The target is Immunity protein 22 from Clostridiaceae, or possibly one domain of it. Its binding site spans strands, loops and a helix near the C-terminus, and mixes acidic side chains with hydrophobic ones.

Target sequence: MNTKRIYEFLEKQGLDEIDEIEYKEKIAVFNFVYTFDEAEIEAAKAYANDNYEDKGEDVWYDEYFLPYLVDIAVDNVKDIVEDLAEEFDLNFDFVTYELDRNFFEQCEFVLVVSDKDVQFDIDKVLDDLEL

Starting nanobody (VHH) sequence: EVQLVESGGGLVQTGDSLRLSCAASGSKHSLRRAAWFRQAPGKQRELVARVGALDKTYYADFAKVRFTISRDTAKQTVYLQMSSLRPEDTAVYYCAVRKIKGTYWGQGTQVTVSS

The predicted pose of the binder on its target:
């Protein structure tokens, strides 16, 4: 597994603040952010406005606005990582951090990849690294 | 499990400066993404500043000019330097780190700014 080429692939797809976290031979860990553009933020606002039924600011953010943004980020990152895994012949899994109403312009991810003949449990990786 | 301990709070006068510290236990990754929040009486907890894994910093509008977040990875400590303090800065200040399973909070340190 060539982690430098994996890093460059992720960077070329427009993901930001990409950092490799040392873990184990044949299992690489990447931490990065997906940065929302203005159109994505405005779409999430429109979705929340249409659906929260005037039930208050907490419902607007927690049930509609933030989940909508997370779904956009996850869908886009999944597409990127599936292409990565096919090109480099990798197993992968990823998770996102909870998005915060006080700072929602970026969604943070942890991506774990391994050689095709190596299995991992992402929950164990996260626990081992205290992520 | 990470433990966070804030220190440096106290009673100060308008215009004073104060430096808050947050020490973390655990692995060297415990402060990769760290933040300071504050909560004034009767108000919601609000973000003051955060620092990301590559040292990129973010500030709430009220903090951009007067406050500075920093991190010393060798000491596993995050700081909040506050200057030109005002009575409206009176609050309990909390250090936080974000983990996949949720946000971990310190116990808080009281900052009281008198006129």
């Amino acid at each position: 597994m060539n982690t430098k080429r994996i890093y460059e692939f992720l960077e070329k797809q427009g993901l930001d603040e990409i950092d490799e976290i040392e873990y184990k031979e044949k299992i690489a860990v990447f931490n990065f952010v997906y940065t929302f553009d203005e159109a994505e933020i405005e779409a999430a606002k429109a979705y929340a406005n249409d659906n929260y039924e005037d039930k208050g600011e907490d419902v607007w953010y927690d049930e509609y606005f933030l989940p909508y943004l997370v779904d956009i980020a996850v869908d886009n990152v999944k597409d990127i990582v599936e292409d990565l895994a096919e090109e480099f012949d990798l197993n992968f899994d990823f998770v996102t951090y909870e998005l915060d109403r006080n700072f929602f312009e970026q969604c943070e991810f942890v991506l774990v990849v391994s050689d095709k003949d190596v299995q991992f449990d992402i929950d164990k990786v996260l626990d081992d690294l205290e992520l | 499990e990470v433990q966070l301990v804030e220190s440096g709070g106290g009673l100060v006068q308008t215009g004073d400066s104060l430096r808050l510290s947050c020490a973390a236990s655990g692995s060297k990754h415990s402060l990769r993404r760290a933040a300071w929040f504050r909560q004034a009486p009767g108000k919601q907890r609000e973000l003051v500043a955060r620092v990301g894994a590559l040292d990129k910093t973010y500030y709430a509008d009220f903090a951009k000019v007067r406050f500075t977040i920093s991190r010393d990875t060798a000491k596993q400590t995050v700081y909040l330097q506050m200057s030109s303090l005002r009575p409206e800065d009176t609050a309990v200040y909390y250090c936080a780190v974000r983990k996949i399973k949720g946000t971990y909070w310190g116990q808080g340190t009281q900052v009281t700014v008198s006129s």

Numbering is sequential along each chain and follows no antibody scheme. The target's site includes the acidic Glu17, Asp19, Glu108, Asp123 and Glu130, along with the nonpolar or aromatic Val95, Tyr97, Phe103, Leu126 and Leu131. All structures and binding outcomes here are computed, not measured. Each design is compared with its parent, the best design up to that point.

## Design 1

Problem: What happens when the starting nanobody receives R33V in CDR1 and L54F in CDR2?

Solution: It becomes a much poorer predicted binder. Arg33 forms salt bridges with target Glu17 and Glu108 and a hydrogen bond with Asn31, whereas valine only grazes Glu108. Phe54 keeps leucine's contact with target Glu17 but loses Asp19, and binder Arg32 moves its salt bridge from target Asp19 to Glu108. Removing a positive charge among acids is a likely cost, though the two mutations are not separated.

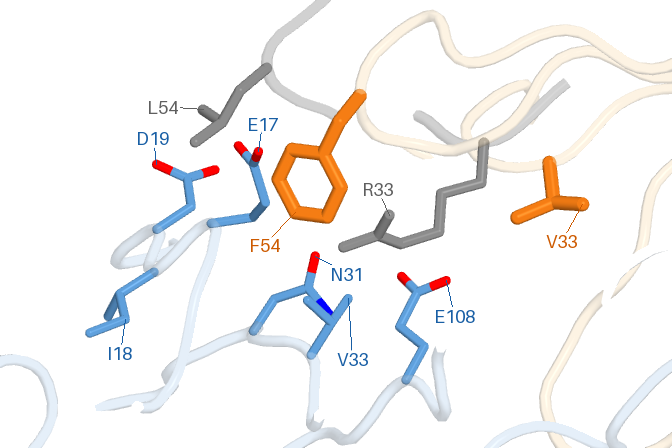
L54F and R33V, with old side chains in gray, new ones in orange, and target residues including Glu17, Asp19, Asn31 and Glu108 in blue. Dashes in these pictures mark polar contacts in a single prediction; only those that persist from model to model count as bonds in the text.

## Design 2

Problem: How does the parent respond to S30M in CDR1 with I100V in CDR3?

Solution: The result is a poorer predicted binder. Met30 loses serine's faint contact with target Glu130. Val100 keeps isoleucine's partners, target Val95, Tyr97, Leu126 and Leu131, including the backbone hydrogen bond to Leu131, but with one carbon fewer it may fill this patch less well. Binder Lys99 also loses its hydrogen bond to the target's Glu130 backbone.

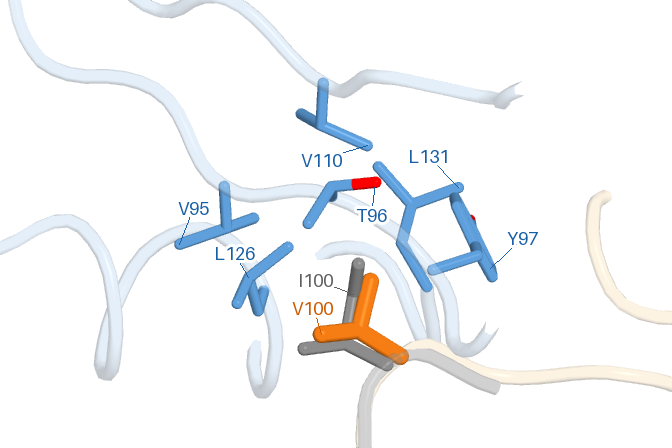
I100V among target Val95, Tyr97, Leu126 and Leu131.

## Design 3

Problem: What do two asparagines, R32N and Y58N, do?

Solution: They make a poorer predicted binder. Arg32 pairs with target Asp19, lies against Ile21 and hydrogen-bonds to Asn31. Binder Tyr58 hydrogen-bonds to target Glu17 and Gln106 and rests on Phe103. The shorter asparagines make only glancing contacts, so either loss could matter.

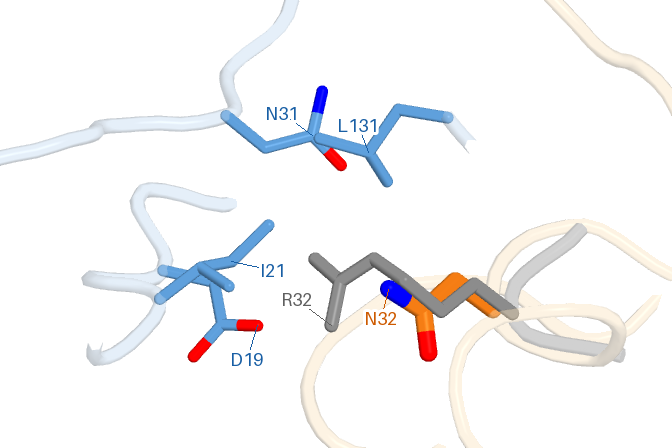
R32N beside target Asp19, Ile21, Asn31 and Leu131.

## Design 4

Problem: What is the effect of R32K alone?

Solution: This design is a poorer predicted binder. Lysine retains the salt bridge to target Asp19 and the contact with Ile21, but drops the hydrogen bond to Asn31. Charge alone seems insufficient: arginine's branched guanidinium group can serve two polar partners at once.

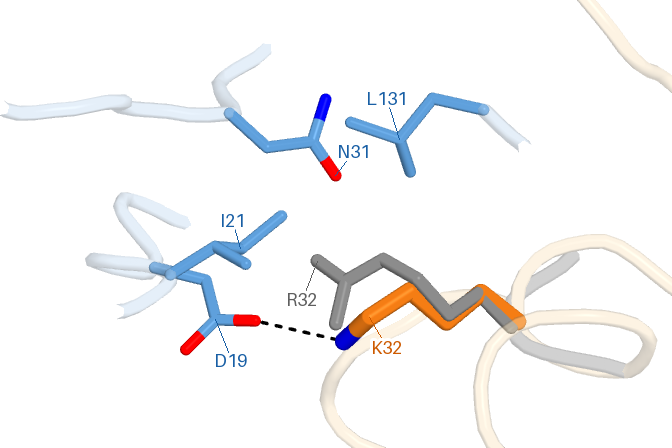
R32K beside target Asp19, Ile21, Asn31 and Leu131.

## Design 5

Problem: How does L54F fare alongside I100T?

Solution: Together they give a poorer predicted binder. Both positions keep their target partners, so those contacts do not explain it. Elsewhere, binder Ser27 and Ser30 gain hydrogen bonds and Lys99 loses one. Threonine's hydroxyl may suit the hydrophobic patch badly, but Phe54 could also contribute.

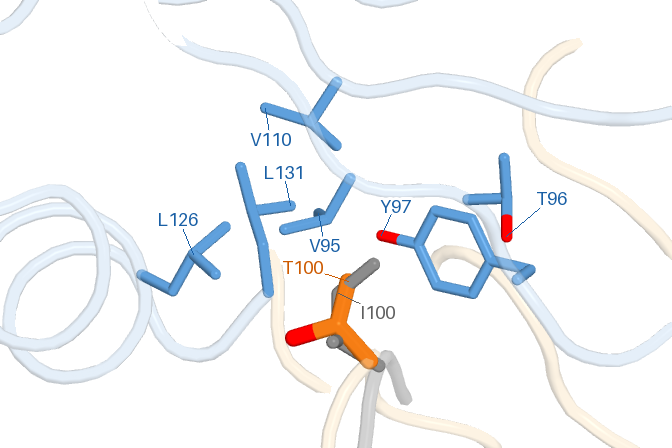
I100T among target Val95, Tyr97, Leu126 and Leu131.

## Design 6

Problem: What follows from R33K with I100W?

Solution: A poorer predicted binder results. Lys33 holds on to target Glu108 and Asn31 and adds contact with Tyr97, but loses the Glu17 salt bridge. Trp100 keeps the backbone hydrogen bond to target Leu131 while no longer packing against that residue. Either lysine's narrower bonding range or tryptophan's bulk could be responsible.

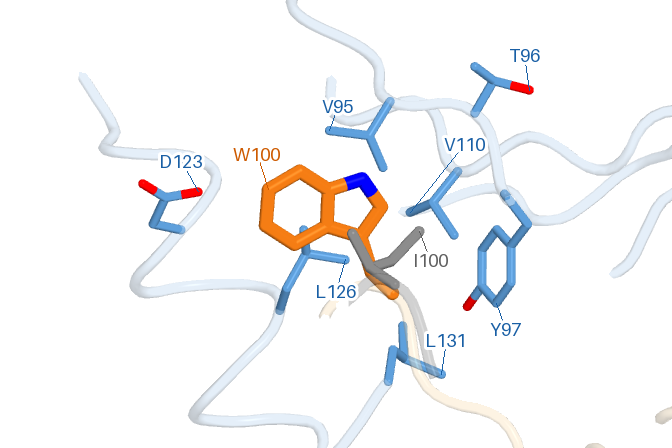
I100W with target Val95, Tyr97, Asp123, Leu126 and Leu131.

## Design 7

Problem: How do H29N in CDR1 and Y58E in CDR2 change the parent?

Solution: They yield a better predicted binder, which becomes the new parent. His29 leans on target Leu129, whereas Asn29 hydrogen-bonds to its backbone. Glu58 gives up tyrosine's hydrogen bonds but stays against target Phe103, now joined by the binder's framework Leu47. Binder Ser30 and Lys56 gain hydrogen bonds to target Glu130 and Gln106 respectively, while binder Arg33 and Lys99 each lose one. The gains may outweigh the losses, but neither mutation can take sole credit.

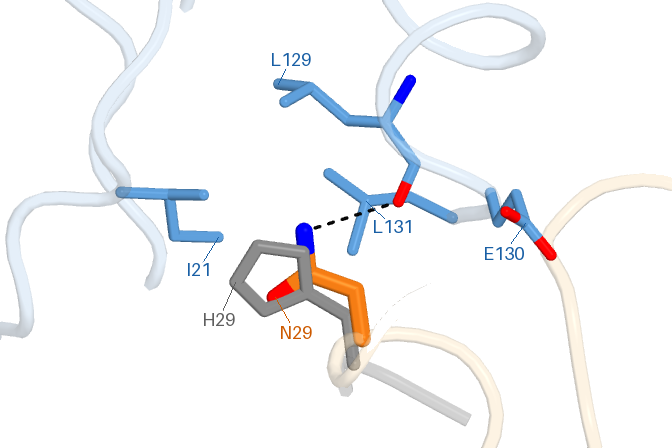
H29N near target Ile21, Leu129, Glu130 and Leu131.

## Design 8

Problem: What do N29Q and K56L do to this new parent?

Solution: The pair makes it a much poorer predicted binder. Glutamine, one carbon longer than asparagine, loses the hydrogen bond to the target's Leu129 backbone. Leu56 touches target Glu17 but cannot reproduce lysine's salt bridge there or its hydrogen bond to Gln106. Binder Arg98 also loses a salt bridge to target Glu98. These polar losses plausibly add up.

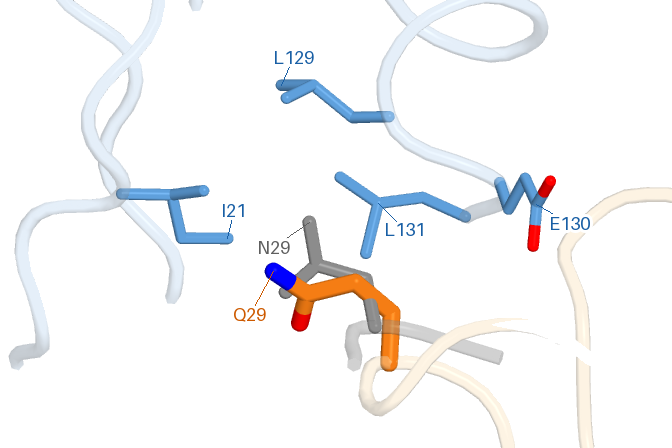
N29Q near target Ile21, Leu129, Glu130 and Leu131.

## Design 9

Problem: What comes of R98H and K101Y, both in CDR3?

Solution: This is a better predicted binder, and both mutations carry forward. His98 gives up arginine's salt bridge and hydrogen bond with target Glu98 and only brushes target Tyr97. Tyr101 trades lysine's salt bridge with target Asp127 for a hydrogen bond to Asp123 and packing against Asp123 and Leu126. A ring tipped with a hydroxyl may suit this partly polar helix surface, although its effect is not isolated.

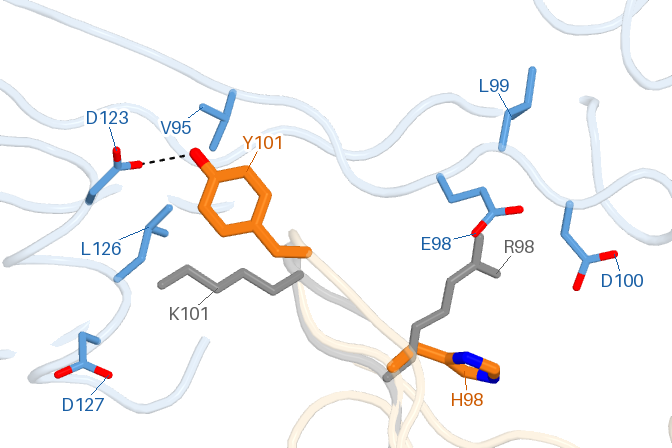
R98H and K101Y with target Glu98, Asp123, Leu126 and Asp127.

## Design 10

Problem: How does K56S perform by itself?

Solution: It gives a poorer predicted binder. Lys56 lies along target Glu17, forms a salt bridge with it and hydrogen-bonds to Gln106, while serine scarcely reaches Glu17. This suggests that the position needs length and positive charge.

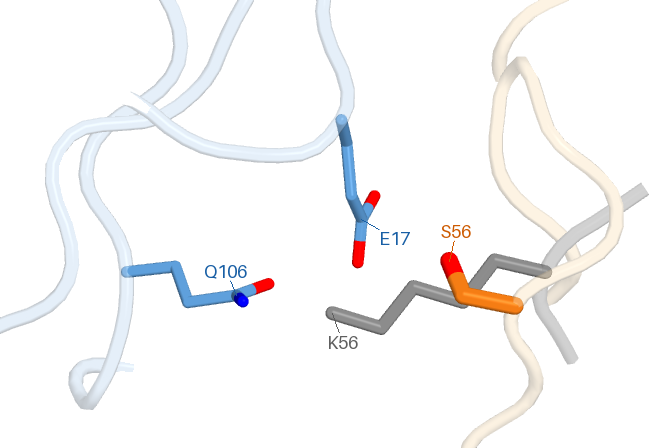
K56S beside target Glu17 and Gln106.

## Design 11

Problem: What if the parent receives both G52T and K56S?

Solution: The outcome is a much poorer predicted binder. Ser56 has no stable target contact, so lysine's bonds to target Glu17 and Gln106 are gone. Binder position 52 has no stable contact before or after, yet the drop exceeds that of K56S alone.

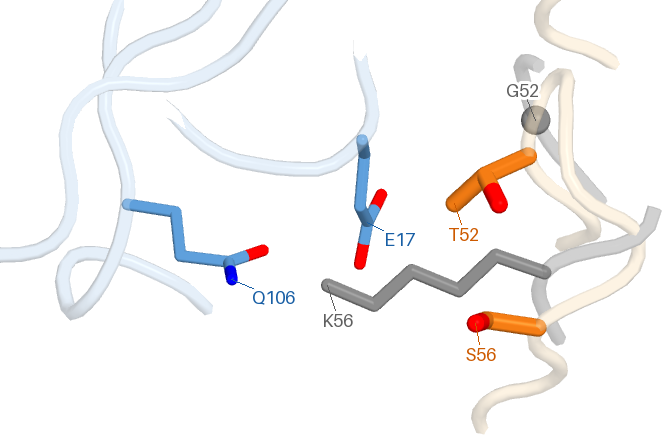
K56S and G52T with target Glu17 and Gln106.

## Design 12

Problem: What does G52T do with Lys56 left in place?

Solution: It produces a poorer predicted binder. Neither glycine nor threonine steadily touches the target, so contacts offer no explanation. Glycine may allow a CDR2 shape that a branched side chain disturbs.

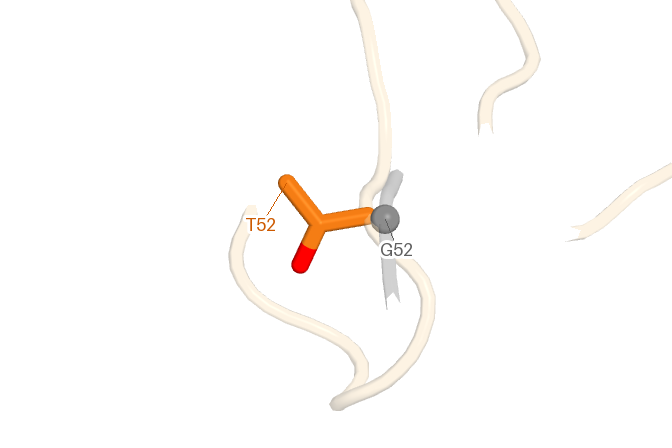
G52T, with no target residue near enough to draw.

## Design 13

Problem: How do G26T and R33W, both in CDR1, work out?

Solution: The design is a much poorer predicted binder. Thr26 loses glycine's slight contact with target Glu130. Trp33 lies against target Phe103, abandoning arginine's contact with Tyr97 and salt bridge with Glu108. The nanobody shifts on the target, its Arg50 switches from target Asp100 to Glu17, and its Glu58 approaches the like-charged target Glu105. Losing Arg33 may remove an anchor.

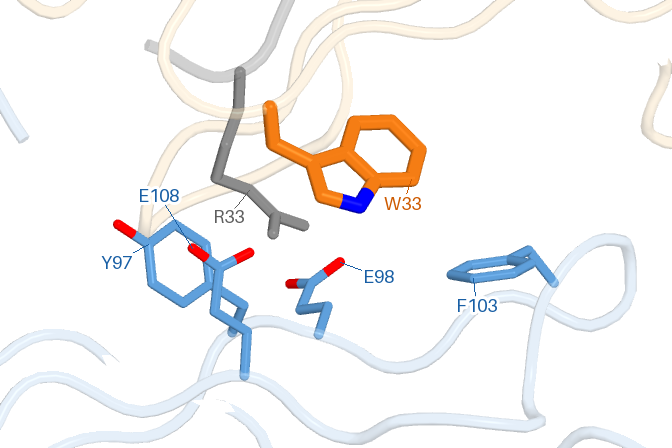
R33W with target Tyr97, Glu98, Phe103 and Glu108.

## Design 14

Problem: What happens with the single mutation R33S?

Solution: It leaves a much poorer predicted binder. Serine keeps none of arginine's contacts with target Tyr97 and Glu108, and the nanobody again changes position. This isolates position 33 and supports the idea that its long, positive side chain anchors the interface.

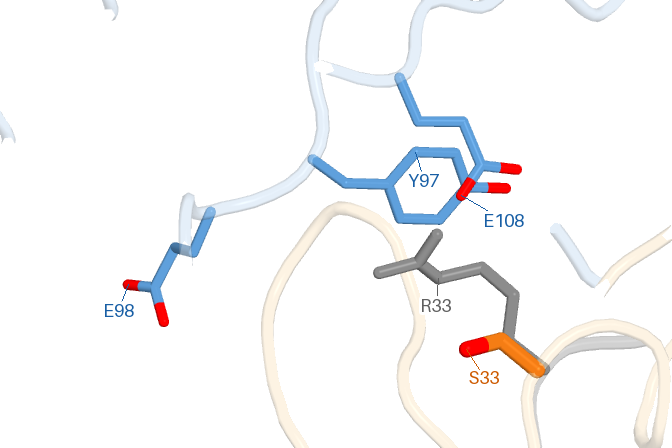
R33S with target Tyr97, Glu98 and Glu108.

## Design 15

Problem: What is the effect of replacing two CDR1 serines through S27A and S30D?

Solution: A much poorer predicted binder emerges. Both serines hydrogen-bond to target Glu130 in the parent. Ala27 merely rests against it, and Asp30 puts a negative charge close to it. Lost hydrogen bonds and repulsion probably combine, despite a regained bond from binder Lys99 to the same residue's backbone.

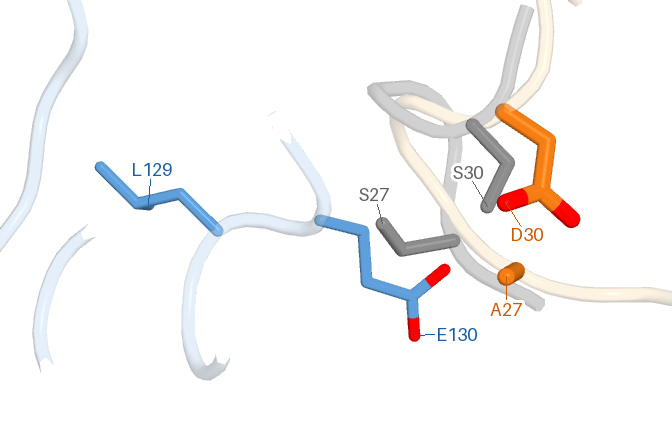
S27A and S30D beside target Leu129 and Glu130.

## Design 16

Problem: How does H98E in CDR3 affect the parent?

Solution: It makes a better predicted binder and is kept. Like histidine, the binder's new glutamate only brushes target Tyr97. Binder Ser30 goes from hydrogen bonding to packing with target Glu130, and binder Arg33 and Arg50 each lose a packing contact. These changes do not explain the gain, nor would the acidic site suggest it.

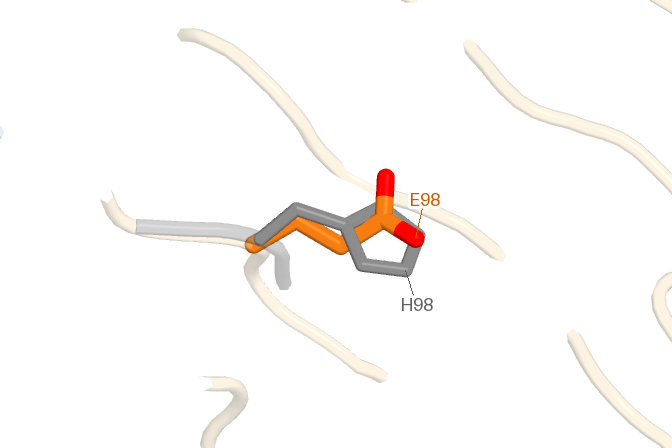
H98E, with no target residue near enough to draw.

## The resulting nanobody

Design 16 is the best overall and a much better predicted binder than the start, with a confidently modelled interface. It carries H29N, Y58E, R98E (by way of histidine) and K101Y.

Final sequence: EVQLVESGGGLVQTGDSLRLSCAASGSKNSLRRAAWFRQAPGKQRELVARVGALDKTEYADFAKVRFTISRDTAKQTVYLQMSSLRPEDTAVYYCAVEKIYGTYWGQGTQVTVSS

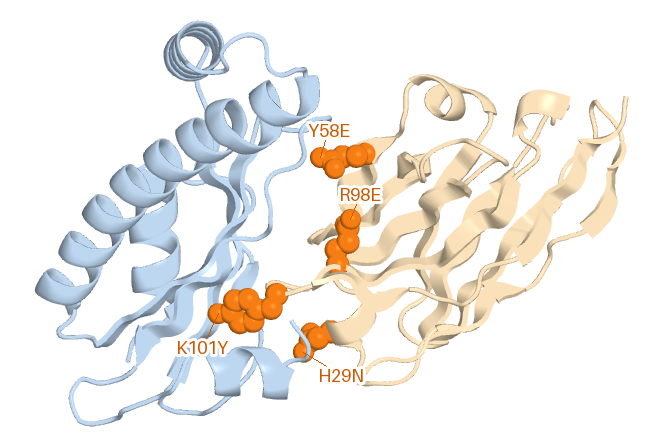
The final complex, with the target in pale blue, the binder in pale orange, and side chains that differ from the start as orange spheres.

## What this target wants

The predictions favor long, positive side chains placed against particular acids: binder Arg32 at target Asp19, binder Arg33 at target Glu108, and binder Lys56 at target Glu17. Lysine does not fully replace Arg32, and every design that replaces Arg33 fares worse. Positive charge is not favored everywhere, since the best design has glutamate at binder positions 58 and 98.

In CDR3, the predictions favor Ile100 on the hydrophobic patch around target Val95, Tyr97 and Leu126, and Tyr101 against the target helix. In CDR1, they favor small, neutral hydrogen-bonding residues near the target's C-terminus: Ser27, Ser30 and Asn29, although Asn29 is not among the final design's steady contacts. These preferences come from paired mutations and are less certain.

The predictions argue against shortening the basic anchors or replacing binder Gly52 with threonine. More tentatively, they disfavor valine, threonine or tryptophan at binder position 100, and an acid at binder position 30 facing target Glu130.